# A nanobody against a hymenopteran palmitoyl-protein hydrolase

A tryptophan on a helix, with two leucines close by and charged residues around them, marks this site on the target, a palmitoyl-protein hydrolase from Hymenoptera. The binder is a nanobody, numbered sequentially rather than by an antibody scheme. However plausible they look, all structures and binding effects here are computed, not measured.

Target sequence: MSAAIRLSKGTIVSAANKHNATVIFFHGSGDTGENVRQWVDLLNKRELNFPHIKLMYPTAPSQPYTPNGGEISTVWFDRKAININVPEVRESIDSICKLASELIDQEVANGIPYNRIVVGGFSMGGALALHLAYRFKTSLAGCFAMSSFLNKNSLVYEALKNNNSTSAPPLIQFHGLRDELVPPAWGTETYKTLTDLDVKAEFVTLPNAFHELTRTEIQRLKEWILNVLPEKE

Starting nanobody: QVQLQESGGGLVQPGGSLRLSCAASGFTSESDLLYWVRQAPEKGLEWVSTIDGDDGTTYYKDSVKGRFTVSRDNAKNTLYLQMNSLKPEDAAQYYCATVGISGLGPDARGQGTQVTVSS

This is the structural model for those sequences.
């Protein structure tokens, strides 16, 4: 198998001044980095940027996606169904986590320490971020997950139970209370299970939101990002 | 859930024009953004245009900028997409939405309206 398979860096928004932190934002199923960046910028009413933070919006590889009848889609990993009660497809999740870990390692090789990197995303992109922050790269500055869930017996929970680390990255979760694709109960169960495993987490609910990003979420995310990645110590 | 119904599609020659409409039973003042997206046969969804529900600012994918115009009539609770200088690459099923593409699985979108561009 070729080592030439690499995750694309996707769309990049440079730090306005000195780059000393990085945020990686993973899109939802069937989307692209370009589109989710556009969505975020529209909600922000202008390009989301920071003086000191580079934003990366990678695009998932195209692959067959079982919930879509096996049709080719830009998805981070395969799953049996969009359902909290089914098992994760470990081989698929681990494969993409290794590729995404290479993006993180490249930032570190370029001088950005792990504790100045945040990962997060929307929907399955948020789930990917959770796997990265709590299984593969456990020294990150933080994680955010928007309209996301982990399956009941997720590998994330297994990793946290077996981890003797004293500090997992902090988490912020967001969830629309009118979400019909990913019911808010799945987000709530994910939040409670993670906090029961000692993840320091916040959970922000949006009473009128469906399966979507909202303007309120983007503003709150900006505040949280600046809190966990302050401009300079 | 907001009920959305797209219309106005049809067959046009390259260079022609169409105006799509999206009637909603409840575009609310709480909708941050209103979207037009499209799907060509055997392709993924593609964002086309957006209008900001607060201030009316419009946004366009680069490939349609200058050719397409999105607008909203609040009195009629209707979103429009004026498409001029149509190209074969614009042929697709068009959908309107109150959410971005990641929220538009097959079960979450309406029928759409077909735009066909052929010589």
């Amino acid at each position: 198998m070729s080592a030439a398979i690499r995750l694309s860096k996707g769309t990049i928004v440079s730090a306005a001044n000195k780059h000393n932190a990085t945020v990686i934002f993973f899109h939802g199923s069937g989307d692209t980095g370009e589109n989710v960046r556009q969505w975020v910028d529209l909600l922000n009413k202008r390009e989301l940027n920071f003086p000191h933070i580079k934003l990366m919006y990678p695009t998932a590889p195209s692959q067959p996606y079982t919930p879509n009848g096996g049709e080719i889609s830009t998805v981070w990993f395969d799953r049996k169904a969009i359902n909290i009660n089914v098992p994760e497809v470990r081989e698929s999740i681990d494969s993409i986590c290794k590729l995404a870990s290479e993006l993180i390692d490249q930032e570190v090789a370029n001088g950005i320490p792990y504790n100045r990197i945040v990962v997060g995303g929307f929907s399955m992109g948020g789930a990917l971020a959770l796997h990265l922050a709590y299984r593969f790269k456990t020294s990150l500055a933080g994680c955010f997950a928007m309209s996301s869930f982990l399956n009941k017996n997720s590998l994330v929970y297994e990793a946290l139970k077996n981890n003797n680390s004293t500090s997992a990255p902090p988490l912020i979760q967001f969830h629309g209370l009118r979400d019909e694709l990913v019911p808010p109960a799945w987000g709530t169960e994910t939040y409670k299970t993670l906090t029961d495993l000692d993840v320091k987490a916040e959970f922000v609910t949006l009473p009128n939101a469906f399966h979507e990003l909202t303007r309120t979420e983007i503003q709150r995310l900006k505040e949280w990002i600046l809190n966990v990645l302050p401009e300079k110590e | 859930q907001v009920q959305l119904q797209e219309s106005g599609g049809g067959l046009v020659q390259p260079g022609g024009s169409l105006r799509l409409s999206c009637a909603a039973s409840g575009f609310t003042s709480e909708s941050d953004l209103l979207y037009w997206v499209r799907q060509a046969p055997e392709k993924g969804l593609e964002w086309v245009s957006t209008i900001d529900g607060d201030d009316g600012t419009t946004y366009y994918k680069d490939s349609v900028k200058g050719r397409f115009t999105v607008s909203r009539d609040n009195a009629k609770n209707t979103l429009y997409l004026q498409m001029n200088s149509l190209k074969p690459e614009d042929a697709a099923q068009y959908y309107c939405a109150t959410v971005g593409i990641s929220g538009l699985g097959p079960d979450a979108r309406g029928q759409g309206t077909q735009v066909t561009v052929s010589s």

Every mutation is in the binder. Each candidate is made from, and compared with, the best design so far, called the template.

## Candidate 1

True or false: p.Thr98His with p.Ile101Thr strengthens binding.

Prediction: False; binding gets much weaker.

In the template's CDR3, Thr98 grazes target Glu212, and Ile101 rests against target Asp31 and Asn35. The candidate has no reliable pose, and the effects of the two mutations cannot be separated.

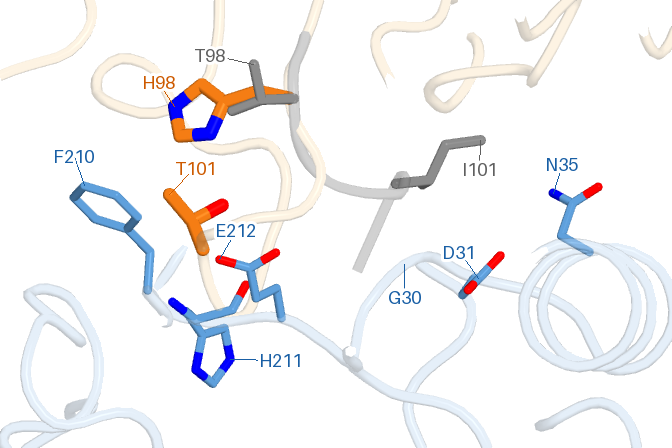
Mutations p.Thr98His and p.Ile101Thr laid onto the template's pose, with old side chains gray, new ones orange, and target residues, including Asp31, Asn35 and Glu212, blue. These views use one predicted model apiece and draw its polar contacts as dashes; a bond that most other predictions lack is treated as absent in the text.

## Candidate 2

Does p.Asp55Trp with p.Val99His strengthen or weaken the complex?

Prediction: Weakens it.

In CDR2, tryptophan gives up Asp55's salt bridge to target Lys45. In CDR3, His99 keeps valine's contact with target Glu212 and adds Phe210. The pose shifts, bringing binder Asp107 near the like-charged target Glu180. Either mutation could be responsible.

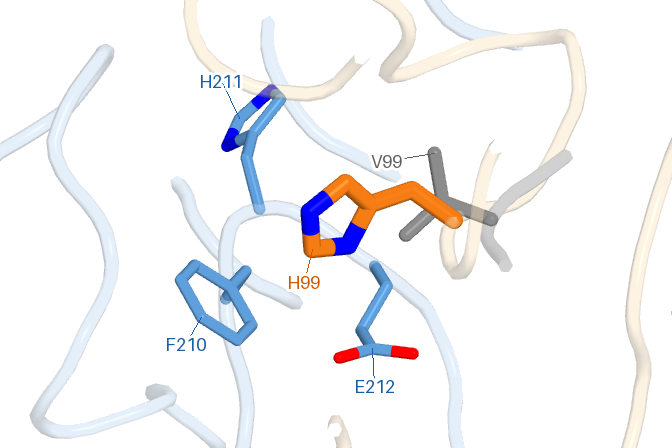
Mutation p.Val99His beside target Phe210, His211 and Glu212.

## Candidate 3

Where does p.Leu33Tyr belong: stronger binder, weaker binder, or no change?

Prediction: Much weaker binder.

Leu33 in CDR1 nestles against target Leu42 and Leu43. With tyrosine, the binder cannot be placed confidently, perhaps because a rigid ring fits this hydrophobic patch poorly.

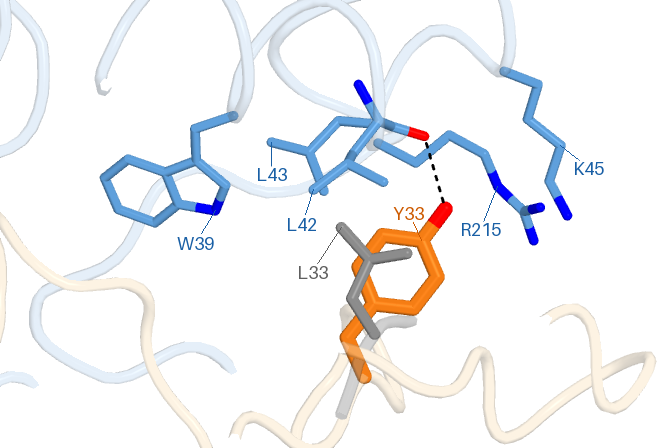
Mutation p.Leu33Tyr near target Trp39, Leu42 and Leu43.

## Candidate 4

True or false: p.Asp55Gly strengthens binding.

Prediction: False; binding gets weaker.

The salt bridge to target Lys45 disappears, and binder Leu33 loses touch with target Leu42. Removing the negative charge is a likely cost, and glycine may also loosen CDR2.

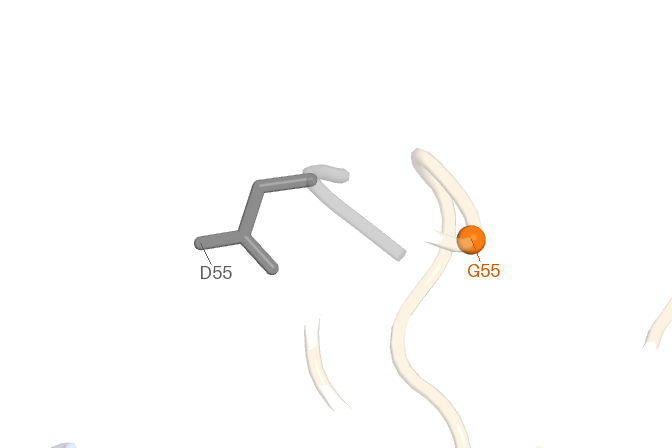
Mutation p.Asp55Gly, with the old binder laid onto the new pose.

## Candidate 5

Does p.Asp52Ile strengthen or weaken the complex?

Prediction: Weakens it.

Asp52 in CDR2 forms a salt bridge with target Arg215, whereas the candidate's pose is uncertain. A branched, hydrophobic side chain may be a poor neighbour for that arginine.

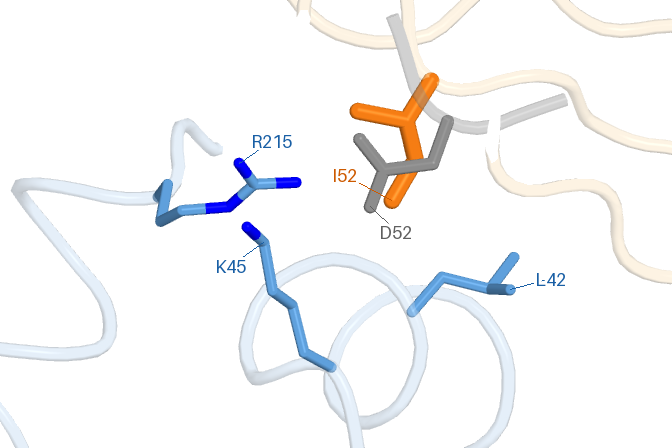
Mutation p.Asp52Ile near target Leu42, Lys45 and Arg215.

## Candidate 6

Where does p.Leu33Met with p.Pro106Thr belong: stronger binder, weaker binder, or no change?

Prediction: Essentially no change, so the template stays.

Binder Met33 keeps the contact with target Leu42, though not Leu43, suggesting that a flexible nonpolar chain can stand in for leucine. In CDR3, Thr106 only brushes target Asn68, as proline does.

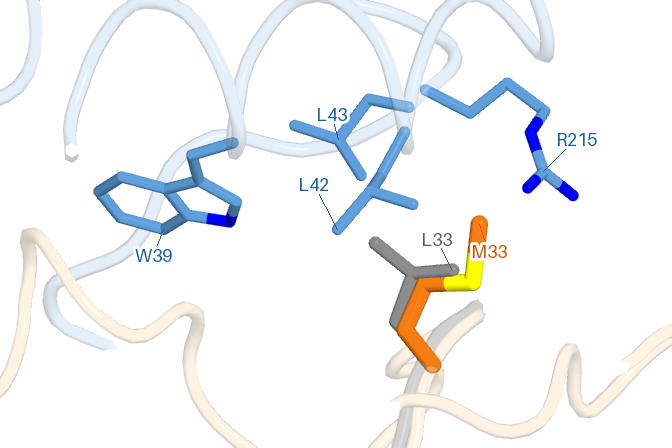
Mutation p.Leu33Met beside target Trp39, Leu42 and Leu43.

## Candidate 7

True or false: p.Asp54Arg strengthens binding.

Prediction: False; binding is essentially unchanged, and the template stays.

Asp54 in CDR2 forms a salt bridge with target Arg215; arginine instead puts two positive charges together. The contacts do not explain why this reversal is tolerated.

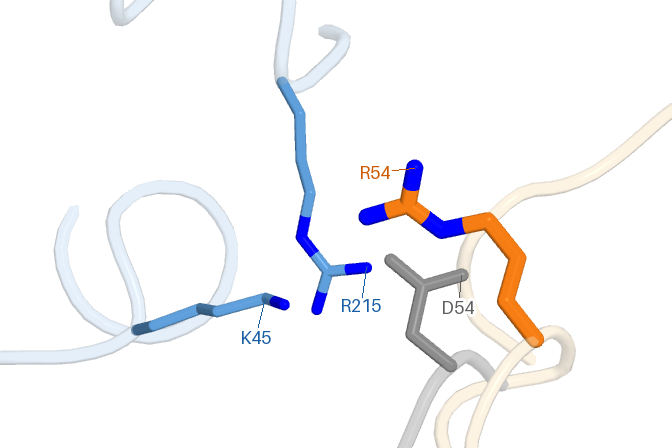
Mutation p.Asp54Arg near target Lys45 and Arg215.

## Candidate 8

Does p.Asp54Trp with p.Ile101Ala strengthen or weaken the complex?

Prediction: Weakens it.

The template pairs Asp54 with target Arg215 and sets Ile101 against target Asp31 and Asn35. The candidate yields no dependable pose. Since position 54 tolerates arginine, suspicion falls on shortening Ile101, but the bulky tryptophan could also matter.

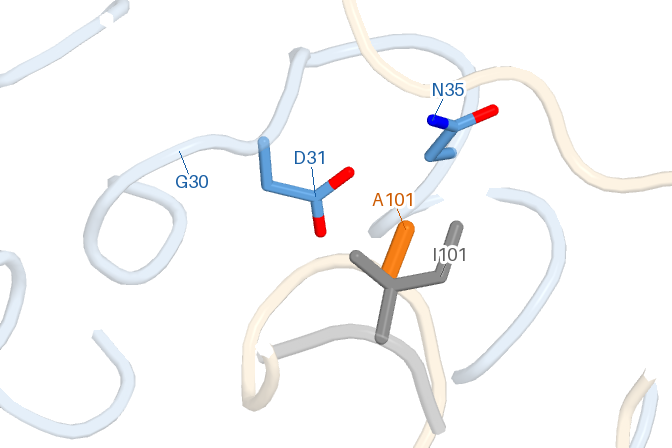
Mutation p.Ile101Ala beside target Gly30, Asp31 and Asn35.

## Candidate 9

Where does p.Leu33Arg belong: stronger binder, weaker binder, or no change?

Prediction: Much weaker binder.

No trustworthy pose emerges. Where leucine meets target Leu42 and Leu43, arginine would probably press a charge against nonpolar surface, near the positive target Arg215.

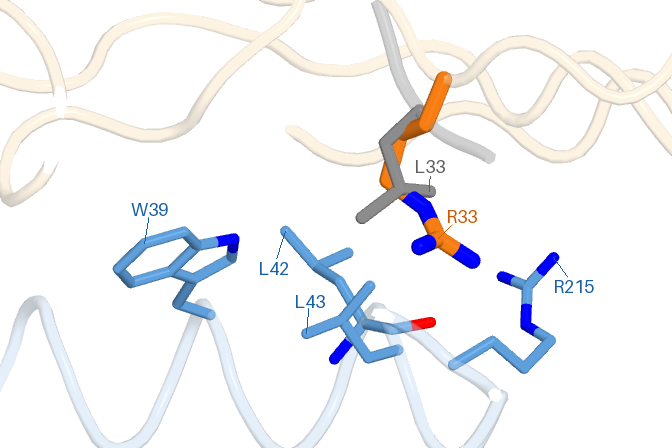
Mutation p.Leu33Arg laid onto the template's pose, near target Leu42, Leu43 and Arg215.

## Candidate 10

True or false: p.Ser102Lys strengthens binding.

Prediction: False; binding gets weaker.

Ser102 in CDR3 hydrogen-bonds to target Asp31 and the Gly28 backbone while touching target Trp39 and Phe122. Lysine bonds to the target's Gly30 backbone instead. The pose shifts and, despite new contacts elsewhere, binder Tyr35 loses its hydrogen bond and packing with target Trp39. Lysine seems too long for serine's niche.

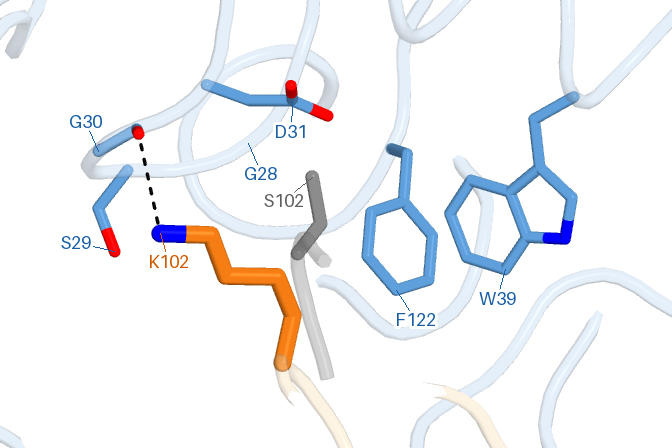
Mutation p.Ser102Lys among target Gly28, Gly30, Asp31, Trp39 and Phe122.

## Candidate 11

Does p.Leu33Phe strengthen or weaken the complex?

Prediction: Weakens it greatly.

Leucine's fit against target Leu42 and Leu43 gives way to an uncertain pose. Phenylalanine is hydrophobic too, so shape appears to matter: both rings tried here fare badly, while slender methionine is tolerated.

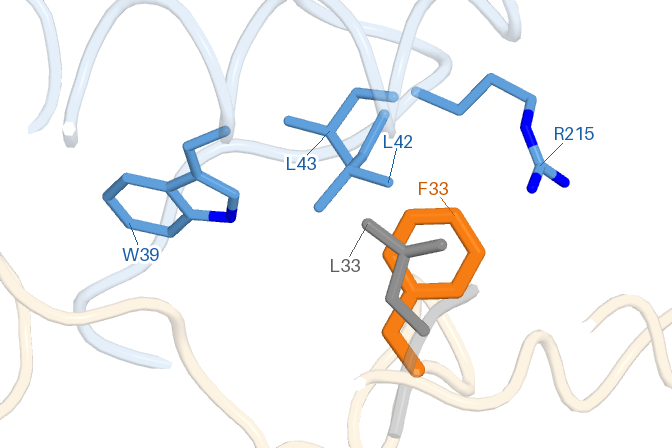
Mutation p.Leu33Phe near target Trp39, Leu42 and Leu43.

## Candidate 12

Where does p.Ser31Asp with p.Asp52Ser belong: stronger binder, weaker binder, or no change?

Prediction: Stronger binder, and both mutations enter the template.

In CDR1, Ser31 has no lasting contact. The new aspartate lies against target Thr214 and Arg215 and hydrogen-bonds to the latter's backbone, despite the like-charged target Glu212 nearby. Binder Glu30 also gains contacts with target Asn208, Ala209 and Thr214.

Binder Ser52 merely skims target Arg215, giving up aspartate's salt bridge. The bridge from binder Asp55 to target Lys45 also goes, as does some packing against the target's leucines. Closer CDR1 contact may outweigh these losses, but neither mutation can be credited alone.

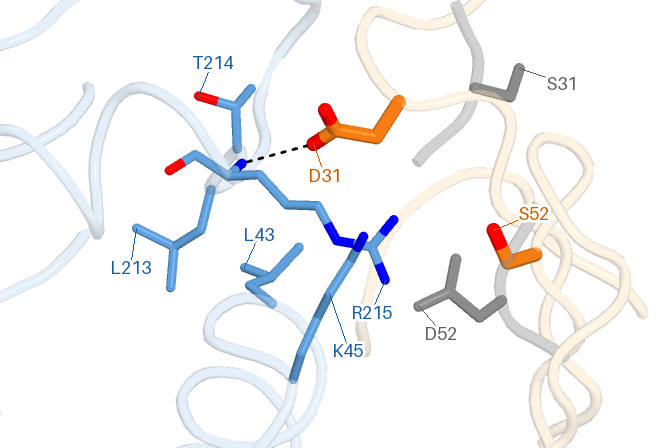
Mutations p.Ser31Asp and p.Asp52Ser near target Lys45, Thr214 and Arg215.

## Candidate 13

True or false: p.Asp107His strengthens binding.

Prediction: True; binding improves, and the mutation joins the template.

Neither residue at this CDR3 position keeps a stable contact with the target, so the contacts leave the gain unexplained.

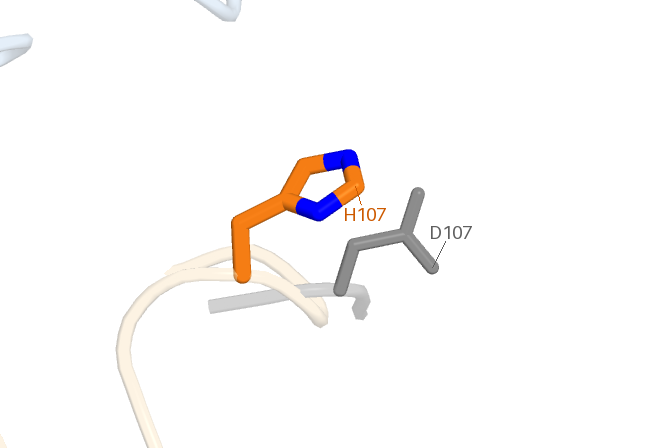
Mutation p.Asp107His, with no target residue close enough to draw.

## Candidate 14

Does p.Phe27Asn strengthen or weaken the complex?

Prediction: Strengthens it, and this candidate becomes the template.

Phe27 in CDR1 grazes target Arg178 and Phe210; asparagine grazes only Arg178. Binder Trp47, in the framework, gains a backbone hydrogen bond to target Asn35, so the benefit may be indirect.

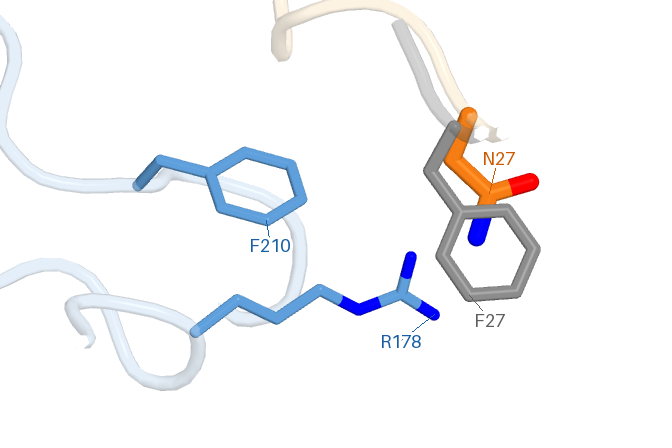
Mutation p.Phe27Asn beside target Arg178 and Phe210.

## Candidate 15

Where does p.Ser29Tyr belong: stronger binder, weaker binder, or no change?

Prediction: Much weaker binder.

Ser29 in CDR1 lightly touches target Phe210 and Glu212, while tyrosine finds no steady partner. Binder Asp54 gains salt bridges to target Lys45 and Arg215, but binder Trp47 loses its bond to target Asn35, and binder Pro106 leaves target Asn68 and Ile82. The large ring may disturb how the nanobody sits.

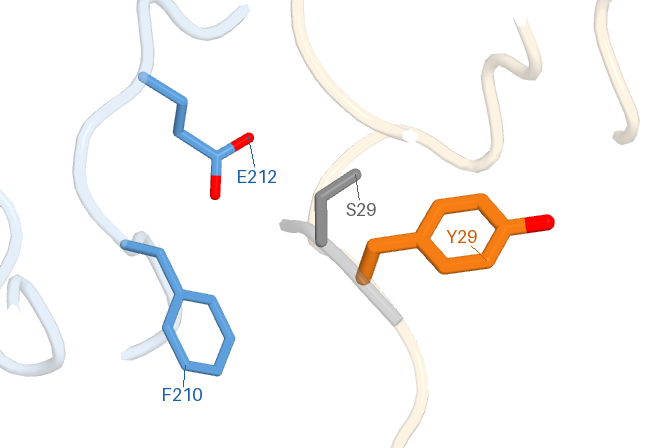
Mutation p.Ser29Tyr near target Phe210 and Glu212.

## What this target wants

The best design is candidate 14, carrying p.Phe27Asn, p.Ser31Asp, p.Asp52Ser and p.Asp107His. It is predicted to bind far better than the start, with a confidently modelled interface.

Final nanobody: QVQLQESGGGLVQPGGSLRLSCAASGNTSEDDLLYWVRQAPEKGLEWVSTISGDDGTTYYKDSVKGRFTVSRDNAKNTLYLQMNSLKPEDAAQYYCATVGISGLGPHARGQGTQVTVSS

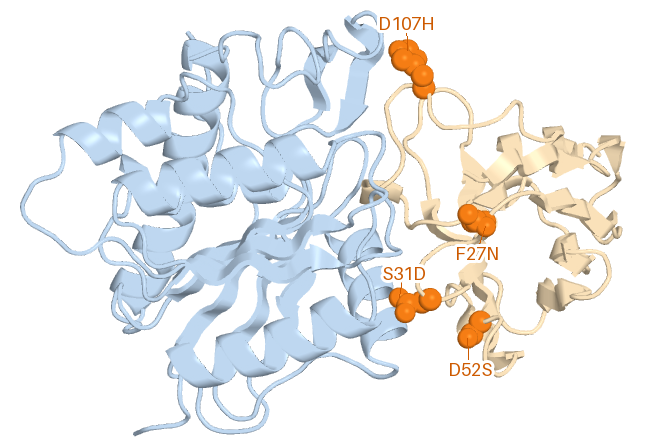
The final complex, with the target pale blue, the binder pale orange, and side chains that differ from the start as orange spheres.

The predictions favor a nonpolar, non-aromatic side chain at binder position 33, against target Leu42, and a small hydrogen-bonding one at 102, beside target Gly28, Asp31 and Trp39. They also favor binder Asp31 together with Ser52, a combination that sets CDR1 against target Thr214 and Arg215. Binder Asn27 and His107 are preferred despite little or no direct contact.

The modelled interface also rests on binder Tyr35 against target Trp39, binder Thr50 and Tyr59 against target Leu42, and binder Trp47 and Ile101 against target Asn35, though none is varied alone.

The predictions argue against rings or arginine at binder position 33, tyrosine at 29, isoleucine at 52, glycine at 55 and lysine at 102. Overall, they appear to favor side chains that fit over additional salt bridges.